Biochemist: How does a nanobody hold on to a patch of helices and loops where aromatic and aliphatic side chains lie among serines, exposed backbone and a few charges? The target is a bacterial co-chaperone DjlA N-terminal domain-containing protein.

Its sequence is: MEPARWILELMFLTAWSDGTFGSSEALAIHKLVAQVPLLRGLRQTGGIDLAAKRRLDERGLEACVREAAAAITDRAQRELAFQSCARVSGADGAFGPEEATVLRILREAWQFSDEDVQRLLVLATRP

The starting nanobody is: DVQLVESGGGLVQPGGSLRLSCAASESNFRLKTMAWYRQGPGEQRELVAVIDTGGNGSYADSVKGRFTISRDNAKNMVYLLMSNLRPEDTAVYYCNRFLGGPWGQGTQVTVSS

Modelled complex:
Amino acid sequence: MEPARWILELMFLTAWSDGTFGSSEALAIHKLVAQVPLLRGLRQTGGIDLAAKRRLDERGLEACVREAAAAITDRAQRELAFQSCARVSGADGAFGPEEATVLRILREAWQFSDEDVQRLLVLATRP
Amino acid sequence: DVQLVESGGGLVQPGGSLRLSCAASESNFRLKTMAWYRQGPGEQRELVAVIDTGGNGSYADSVKGRFTISRDNAKNMVYLLMSNLRPEDTAVYYCNRFLGGPWGQGTQVTVSS
């Protein structure tokens, strides 16, 4: 699975993990898929959202997130994934992405420093 | 395996209103996030509104405050209530599941004085 699909997987896992998959998270995912060059080829990949939900239900959140984290090895792609998940997590207007379970697992798996996380969270709040 | 039939379009004057309907022939419709898109002359298809399974909608900035998306899970229907229409809203409107395809024929909305 190419890195862009793993990043999209992480975004869906983020959206499903913090409650119901809401329209605000869906809108945030749509914007990222439309606007980020690496992700633009995924715009009509229907079914990935439901496949992510099935895997989450079958295997649990931590296993799914750690699998995706291991598959993304490039530092810049890891940073994009973290920012993208943070943006999805904050889409309802209440920003607190450092508490999102997916982001906690990713910072541990990728050994991001507190400085790295703060920088990436600031970037995720930009329009 | 999913058929989506859009209807309710037409010619309206600026400031007018229309209600678009989307009939889905799909089991498990209630489990799917649905969306309305539009494509104006010479433009790319753009997302207009998205509605989650709980019935909550989110909107593109260009239509926020004027359009309302809703759903009826018992009838497998999605609606788009368009108010205070502007010439810029002229487009073919499509419904689909979120990040979905293939596309139906859509329904034409023309806003002209």

Structural biologist: It has to cover the greasy groups without stranding the polar ones. All structures and binding effects here are computed predictions, with no measurement behind them. Numbering is sequential along each chain and follows no antibody scheme.

At the start, the binder's CDR2 residues V50, D52, N56 and S58 gather around target S23, and framework L47 rests on target H30. In CDR3, F98 lies against target F12, F21, A26, I29 and H30, while L99 meets target F12 and the backbone of G46. Each mutant is compared with the parent, the best design so far.

Biochemist: Is binding diminished in the G55E/F98Y mutant?

Structural biologist: No, it is predicted to be enhanced, and this becomes the parent. Y98 keeps target F21 and A26, gives up the other packing, and hydrogen-bonds to the A26 backbone. Salt bridges appear from binder D61 to target K31 and binder R97 to target D49. Position 55, in CDR2, has no stable contact either way. The mutations arrive together, so neither can take sole credit.

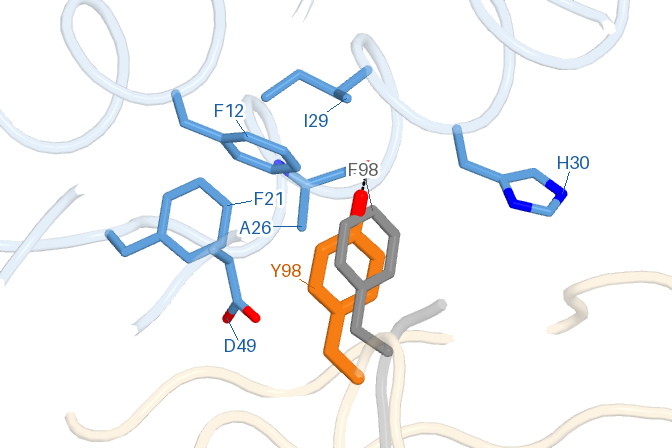
F98Y near target F21, A26 and H30, with the old side chain gray, the new one orange and target residues blue. Throughout, dashed lines are the polar contacts of just the one model drawn; the description keeps to bonds found in a majority of the models.

Biochemist: Will the target be bound less tightly after Y98K?

Structural biologist: Yes, far less tightly by prediction. No reliable docking emerges, so I can only infer that a flexible cation is a poor replacement for the ring against target F21 and A26.

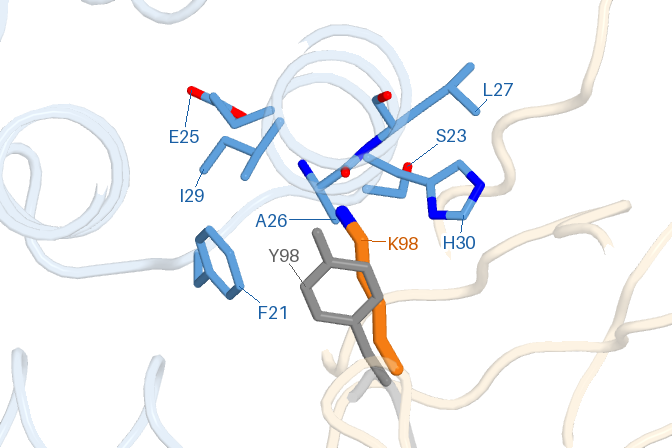
Y98K superimposed on the parent's pose, near target F21, A26 and H30.

Biochemist: So if I introduce G57Q, does binding go down?

Structural biologist: Yes, predicted binding drops sharply. Either residue at this CDR2 position only grazes target S23, and the backbone of binder L47 even gains a hydrogen bond to target H30. The contacts don't explain the loss.

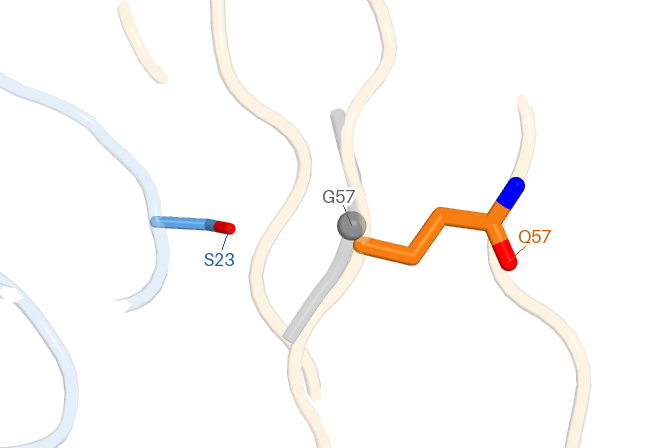
G57Q beside target S23.

Biochemist: Weaker or stronger: the binder with Y59K?

Structural biologist: Weaker, as modelled. Tyrosine and lysine alike just brush target L27 from CDR2, so the interface offers no clear cause. The ring may help support the nanobody's own structure.

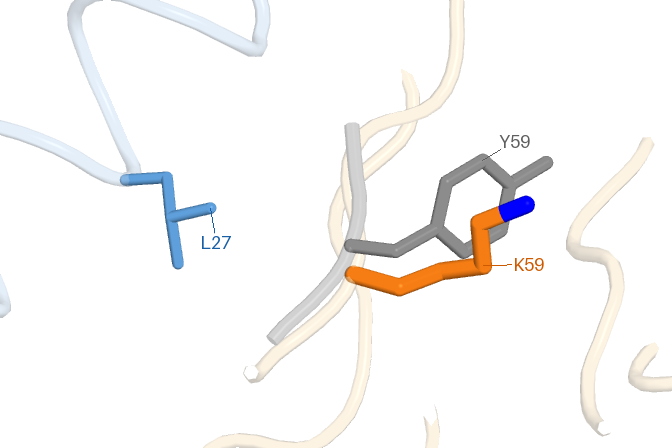
Y59K beside target L27.

Biochemist: Does T33L weaken or strengthen the grip?

Structural biologist: It strengthens the predicted grip and is carried forward. In CDR1, threonine hardly reaches target F21, whereas leucine packs against it, probably because the longer hydrocarbon spans the gap. Binder V50 also gains contact with target A26, and binder D52 adds a hydrogen bond to target S23.

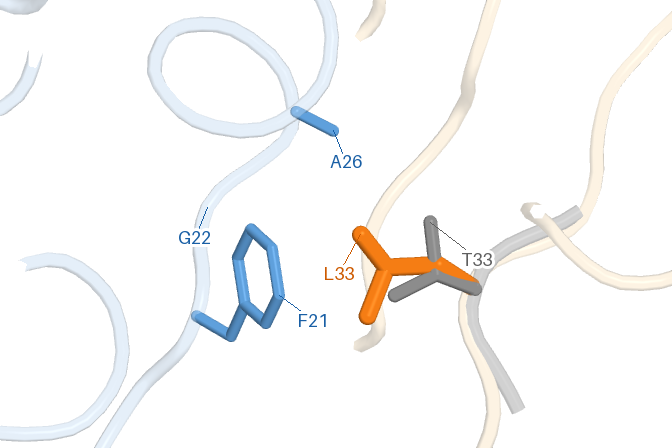
T33L with target F21, G22 and A26.

Biochemist: What would you expect from Y98N?

Structural biologist: Expect roughly unchanged binding, so the parent keeps tyrosine. Asparagine trades the contacts with target F21 and A26 for hydrogen bonds to H30 and D49. Binder K32 gains target L50, and binder Y37 and L99 gain target H30. Meanwhile binder R97 loses target D49 and L50, and binder D52 loses its added hydrogen bond. Gains and losses seem to cancel.

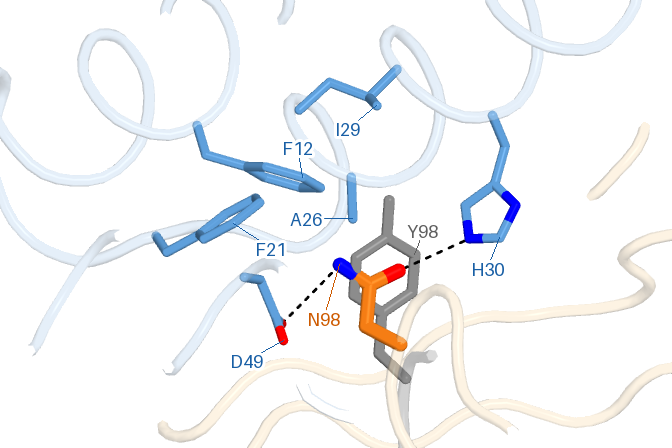
Y98N among target F21, A26, H30 and D49.

Biochemist: Is binding diminished in the R97L mutant?

Structural biologist: Yes, greatly diminished in the prediction. This CDR3 arginine pairs with target D49 and lies against L50; leucine makes no lasting contact. The bridge from binder D61 to target K31 also goes, as does a backbone hydrogen bond between binder L99 and target G47. Leucine presumably lacks both the reach and the charge.

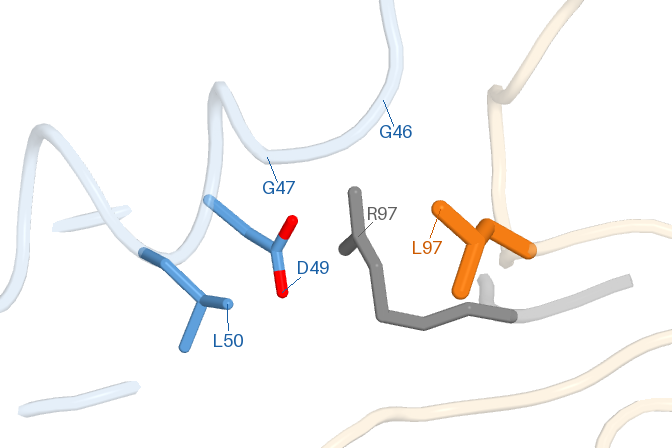
R97L near target G47, D49 and L50.

Biochemist: Will the target be bound less tightly after L33I/E55G?

Structural biologist: Yes, the model has it bound far less tightly. Isoleucine still meets target F21, and position 55 still has no stable partner, though binder D52 loses a hydrogen bond to target S23. That is little to explain so large a fall, and this pair alone cannot apportion it.

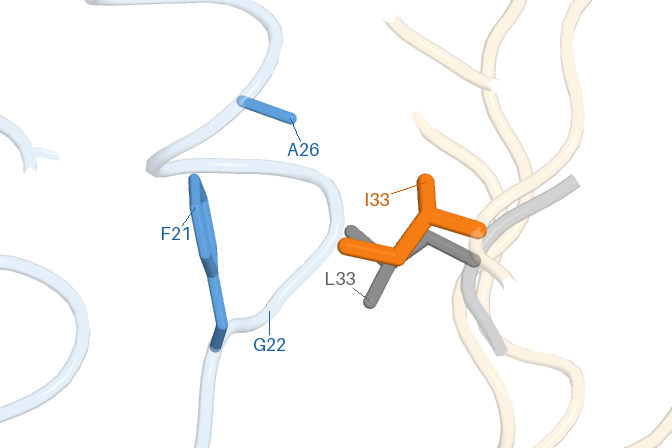
L33I, from the double mutant, with target F21, G22 and A26.

Biochemist: So if I introduce V50R, does binding go down?

Structural biologist: Yes, computed binding drops steeply. Valine fits against target S23 and A26. With arginine the binder docks differently, and the new side chain hydrogen-bonds to the backbone of target S89. A long, charged residue probably cannot fit the original space.

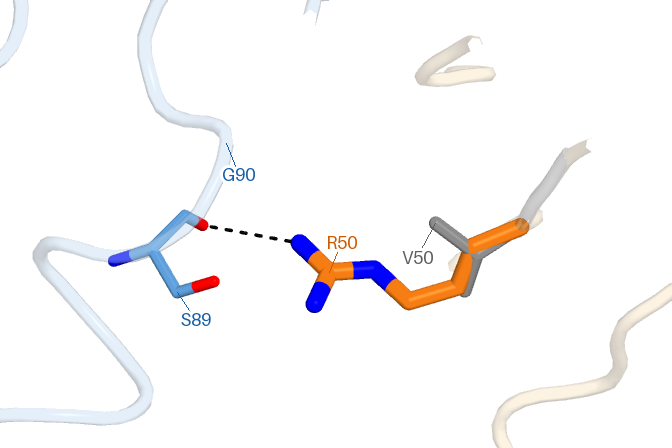
V50R near target S89 and G90, with the parent superimposed on the new pose.

Biochemist: Weaker or stronger: the binder with L33I/D52W?

Structural biologist: Much weaker by prediction, with no dependable placement on the target. In the parent, L33 touches target F21, while D52 sits against target G22 and S23 and hydrogen-bonds to the serine's backbone and side chain. Tryptophan might crowd that polar spot, but its effect is not isolated.

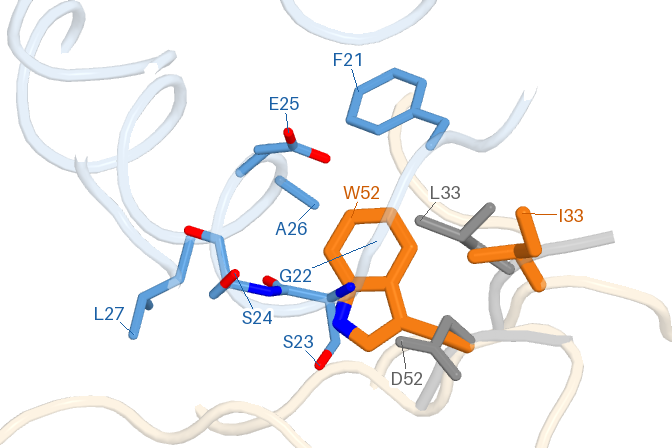
L33I/D52W overlaid on the parent's pose, near target F21, G22 and S23.

Biochemist: Does L33I alone weaken or strengthen the grip?

Structural biologist: It weakens the modelled grip. Contact with target F21 remains, but binder V50 loses target A26, so branching near the backbone may disturb the local fit. Both double mutants containing L33I fare worse than this, which suggests that D52W and E55G each add a cost. The contacts don't show why binder E55 would help.

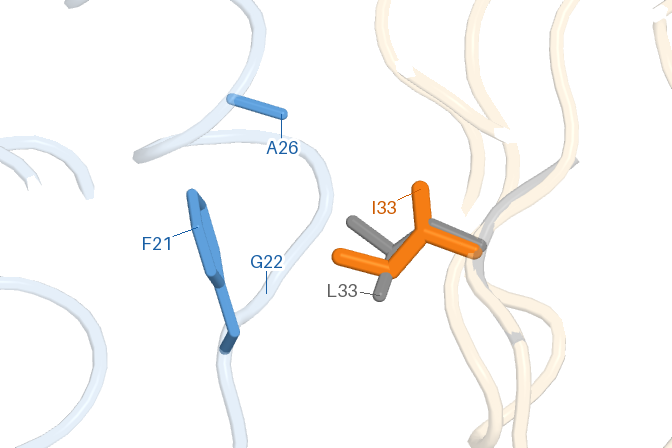
L33I beside target F21, G22 and A26.

Biochemist: What would you expect from R97Y?

Structural biologist: Expect much weaker binding. Tyrosine keeps neither the salt bridge to target D49 nor the contact with L50, and binder L99 loses target D49 too. With leucine and tyrosine both failing, bulk alone seems no substitute for a long cation.

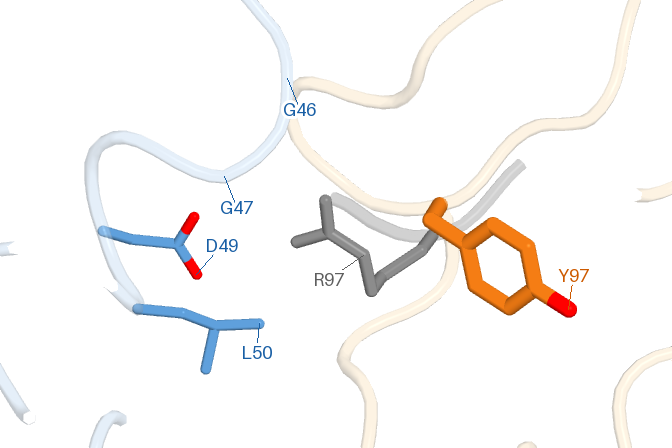
R97Y near target G47, D49 and L50.

Biochemist: Is binding diminished in the Y98M mutant?

Structural biologist: Yes, severely, according to the prediction, and no trustworthy complex forms. Tyrosine hydrogen-bonds to target A26 while covering F21, and asparagine finds other polar partners. Since methionine and lysine both fail, I infer that the position prefers a neutral hydrogen-bonding group to a long, flexible chain.

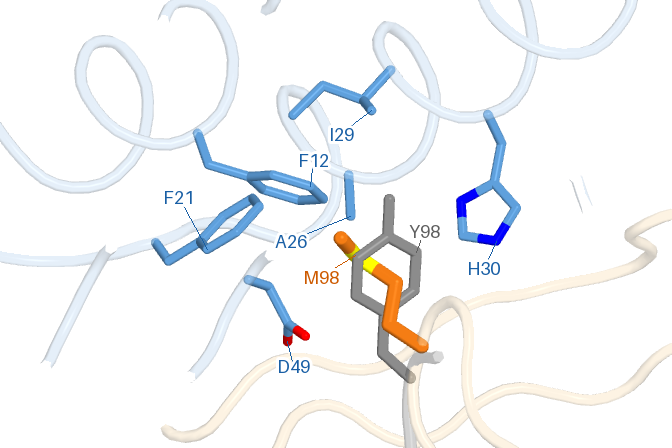
Y98M among target F12, F21, A26 and H30.

Biochemist: Will the target be bound less tightly after G57Q, now that the parent carries L33?

Structural biologist: Yes, less tightly in the model, though the penalty is smaller than before. Glutamine, like glycine, only skims target S23, so again the contacts give no reason.

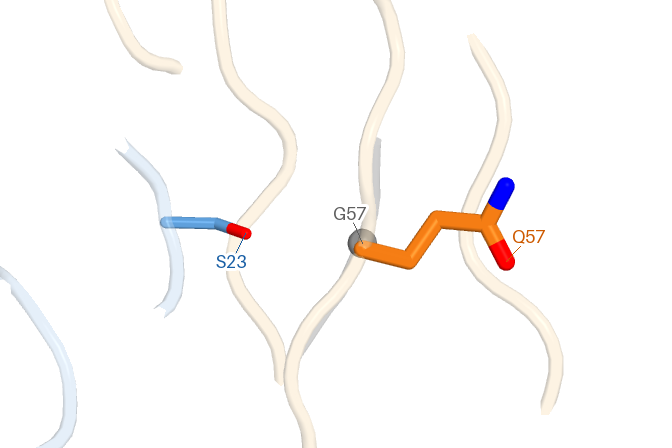
G57Q next to target S23.

Biochemist: So if I introduce G57E instead, does binding go down?

Structural biologist: Yes, it is predicted to drop, with the same marginal contact to target S23. Neutral and acidic side chains both lose, so perhaps CDR2 needs a backbone shape that glycine adopts more easily.

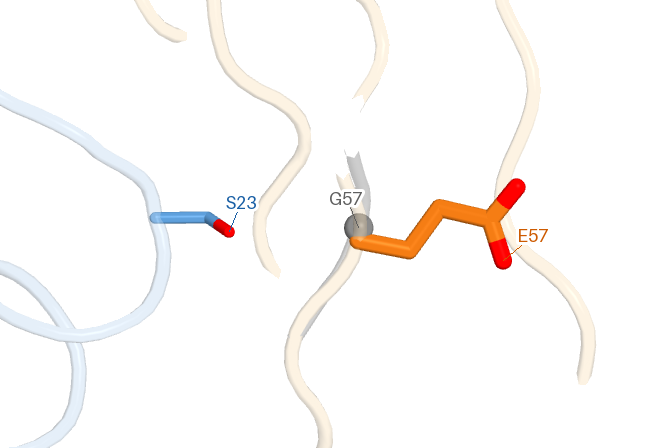
G57E next to target S23.

Biochemist: Weaker or stronger: the binder with S58M/Y59W?

Structural biologist: Far weaker, as computed. Binder S58 hydrogen-bonds to target S23 through both its backbone and its hydroxyl, and also to the backbone of target S24. Methionine touches target S23, S24 and L27 but makes none of those bonds. Binder W59, like the tyrosine, scarcely meets target L27, and binder Y98 loses target F21. The missing hydrogen bonds are a plausible cause, though either mutation could contribute.

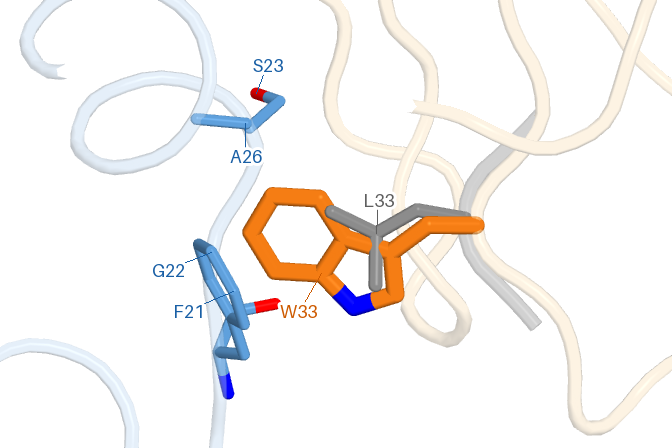
L33W superimposed on the parent's pose, near target F21, G22 and A26.

Biochemist: Does L99F weaken or strengthen the grip?

Structural biologist: One mutant belongs just before that double: L33W, on the same parent, which is predicted to bind far more weakly. Where leucine rests on target F21, tryptophan yields no credible docking. With threonine and isoleucine also behind leucine, the position seems to select for size and shape, and the indole is probably too large.

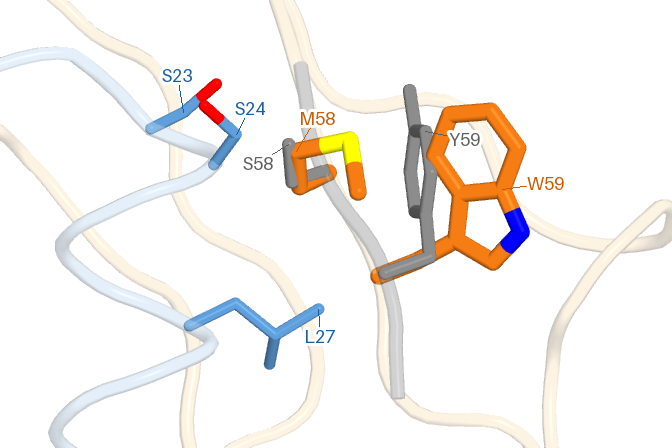
S58M/Y59W with target S23, S24 and L27.

Biochemist: And what would you expect from L99F?

Structural biologist: Expect stronger binding, and this becomes the parent. Like leucine, phenylalanine lies against target F12, I48 and D49 and keeps the backbone-to-backbone hydrogen bond with G47. The binder's framework now engages target R43, through a hydrogen bond from the R45 backbone and a salt bridge from E46, although binder D52 loses one hydrogen bond to target S23. The ring may fill this largely hydrophobic patch better, and the new framework contacts may help too.

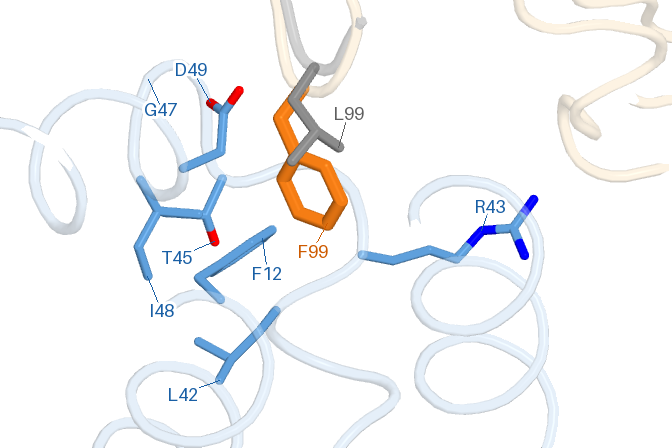
L99F among target F12, R43, G47, I48 and D49.

Biochemist: Is binding diminished in the L33E/G57Y mutant?

Structural biologist: Yes, predicted binding is greatly diminished, and the binder finds no convincing position. A carboxylate replaces the leucine on target F21, and a large ring replaces the glycine near target S23. Both run against the earlier trends, but their shares cannot be separated.

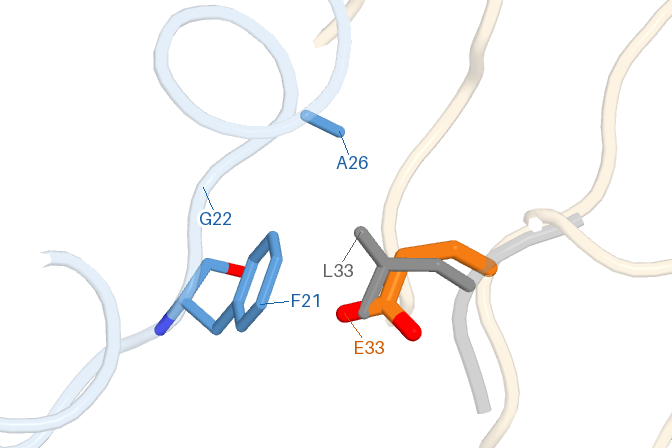
L33E near target F21, G22 and A26.

Biochemist: Which design comes out best overall?

Structural biologist: The one carrying T33L/G55E/F98Y/L99F. It is predicted to bind far better than the start, and its interface is modelled with confidence.

Its sequence is: DVQLVESGGGLVQPGGSLRLSCAASESNFRLKLMAWYRQGPGEQRELVAVIDTGENGSYADSVKGRFTISRDNAKNMVYLLMSNLRPEDTAVYYCNRYFGGPWGQGTQVTVSS

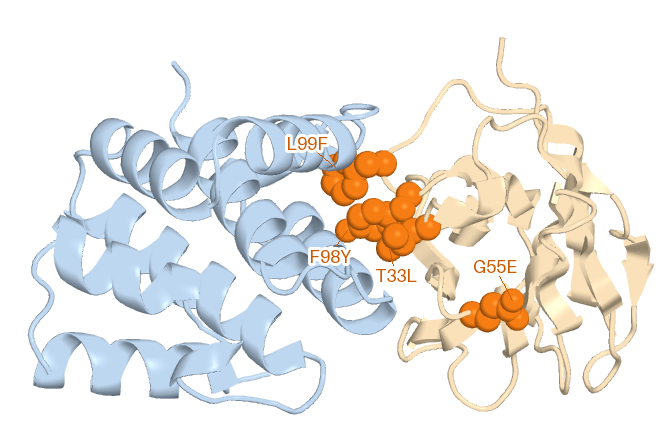
The whole final complex, with the target pale blue, the binder pale orange and side chains that differ from the start as orange spheres.

Biochemist: What does this target want from a binder?

Structural biologist: The predictions favor fitted hydrophobic contacts bordered by specific polar ones. On the binder, that means leucine at 33 against target F21, phenylalanine at 99 against target F12 and I48, and arginine at 97 paired with target D49. Position 98 suits a neutral hydrogen-bonding residue, with tyrosine and asparagine about equal. Around target S23, they favor keeping the binder's compact V50, polar D52 and S58, and G57. Binder E55 and Y59 seem worth retaining despite little direct contact, while framework E46 and D61 complement target R43 and K31.

They argue against removing the arginine at 97, putting lysine or methionine at 98, placing isoleucine or tryptophan at 33, crowding 50 with arginine, or adding a side chain at 57. Bulky residues at 52 and 58 and a negative charge at 33 also look unfavorable, though that evidence comes only from double mutants.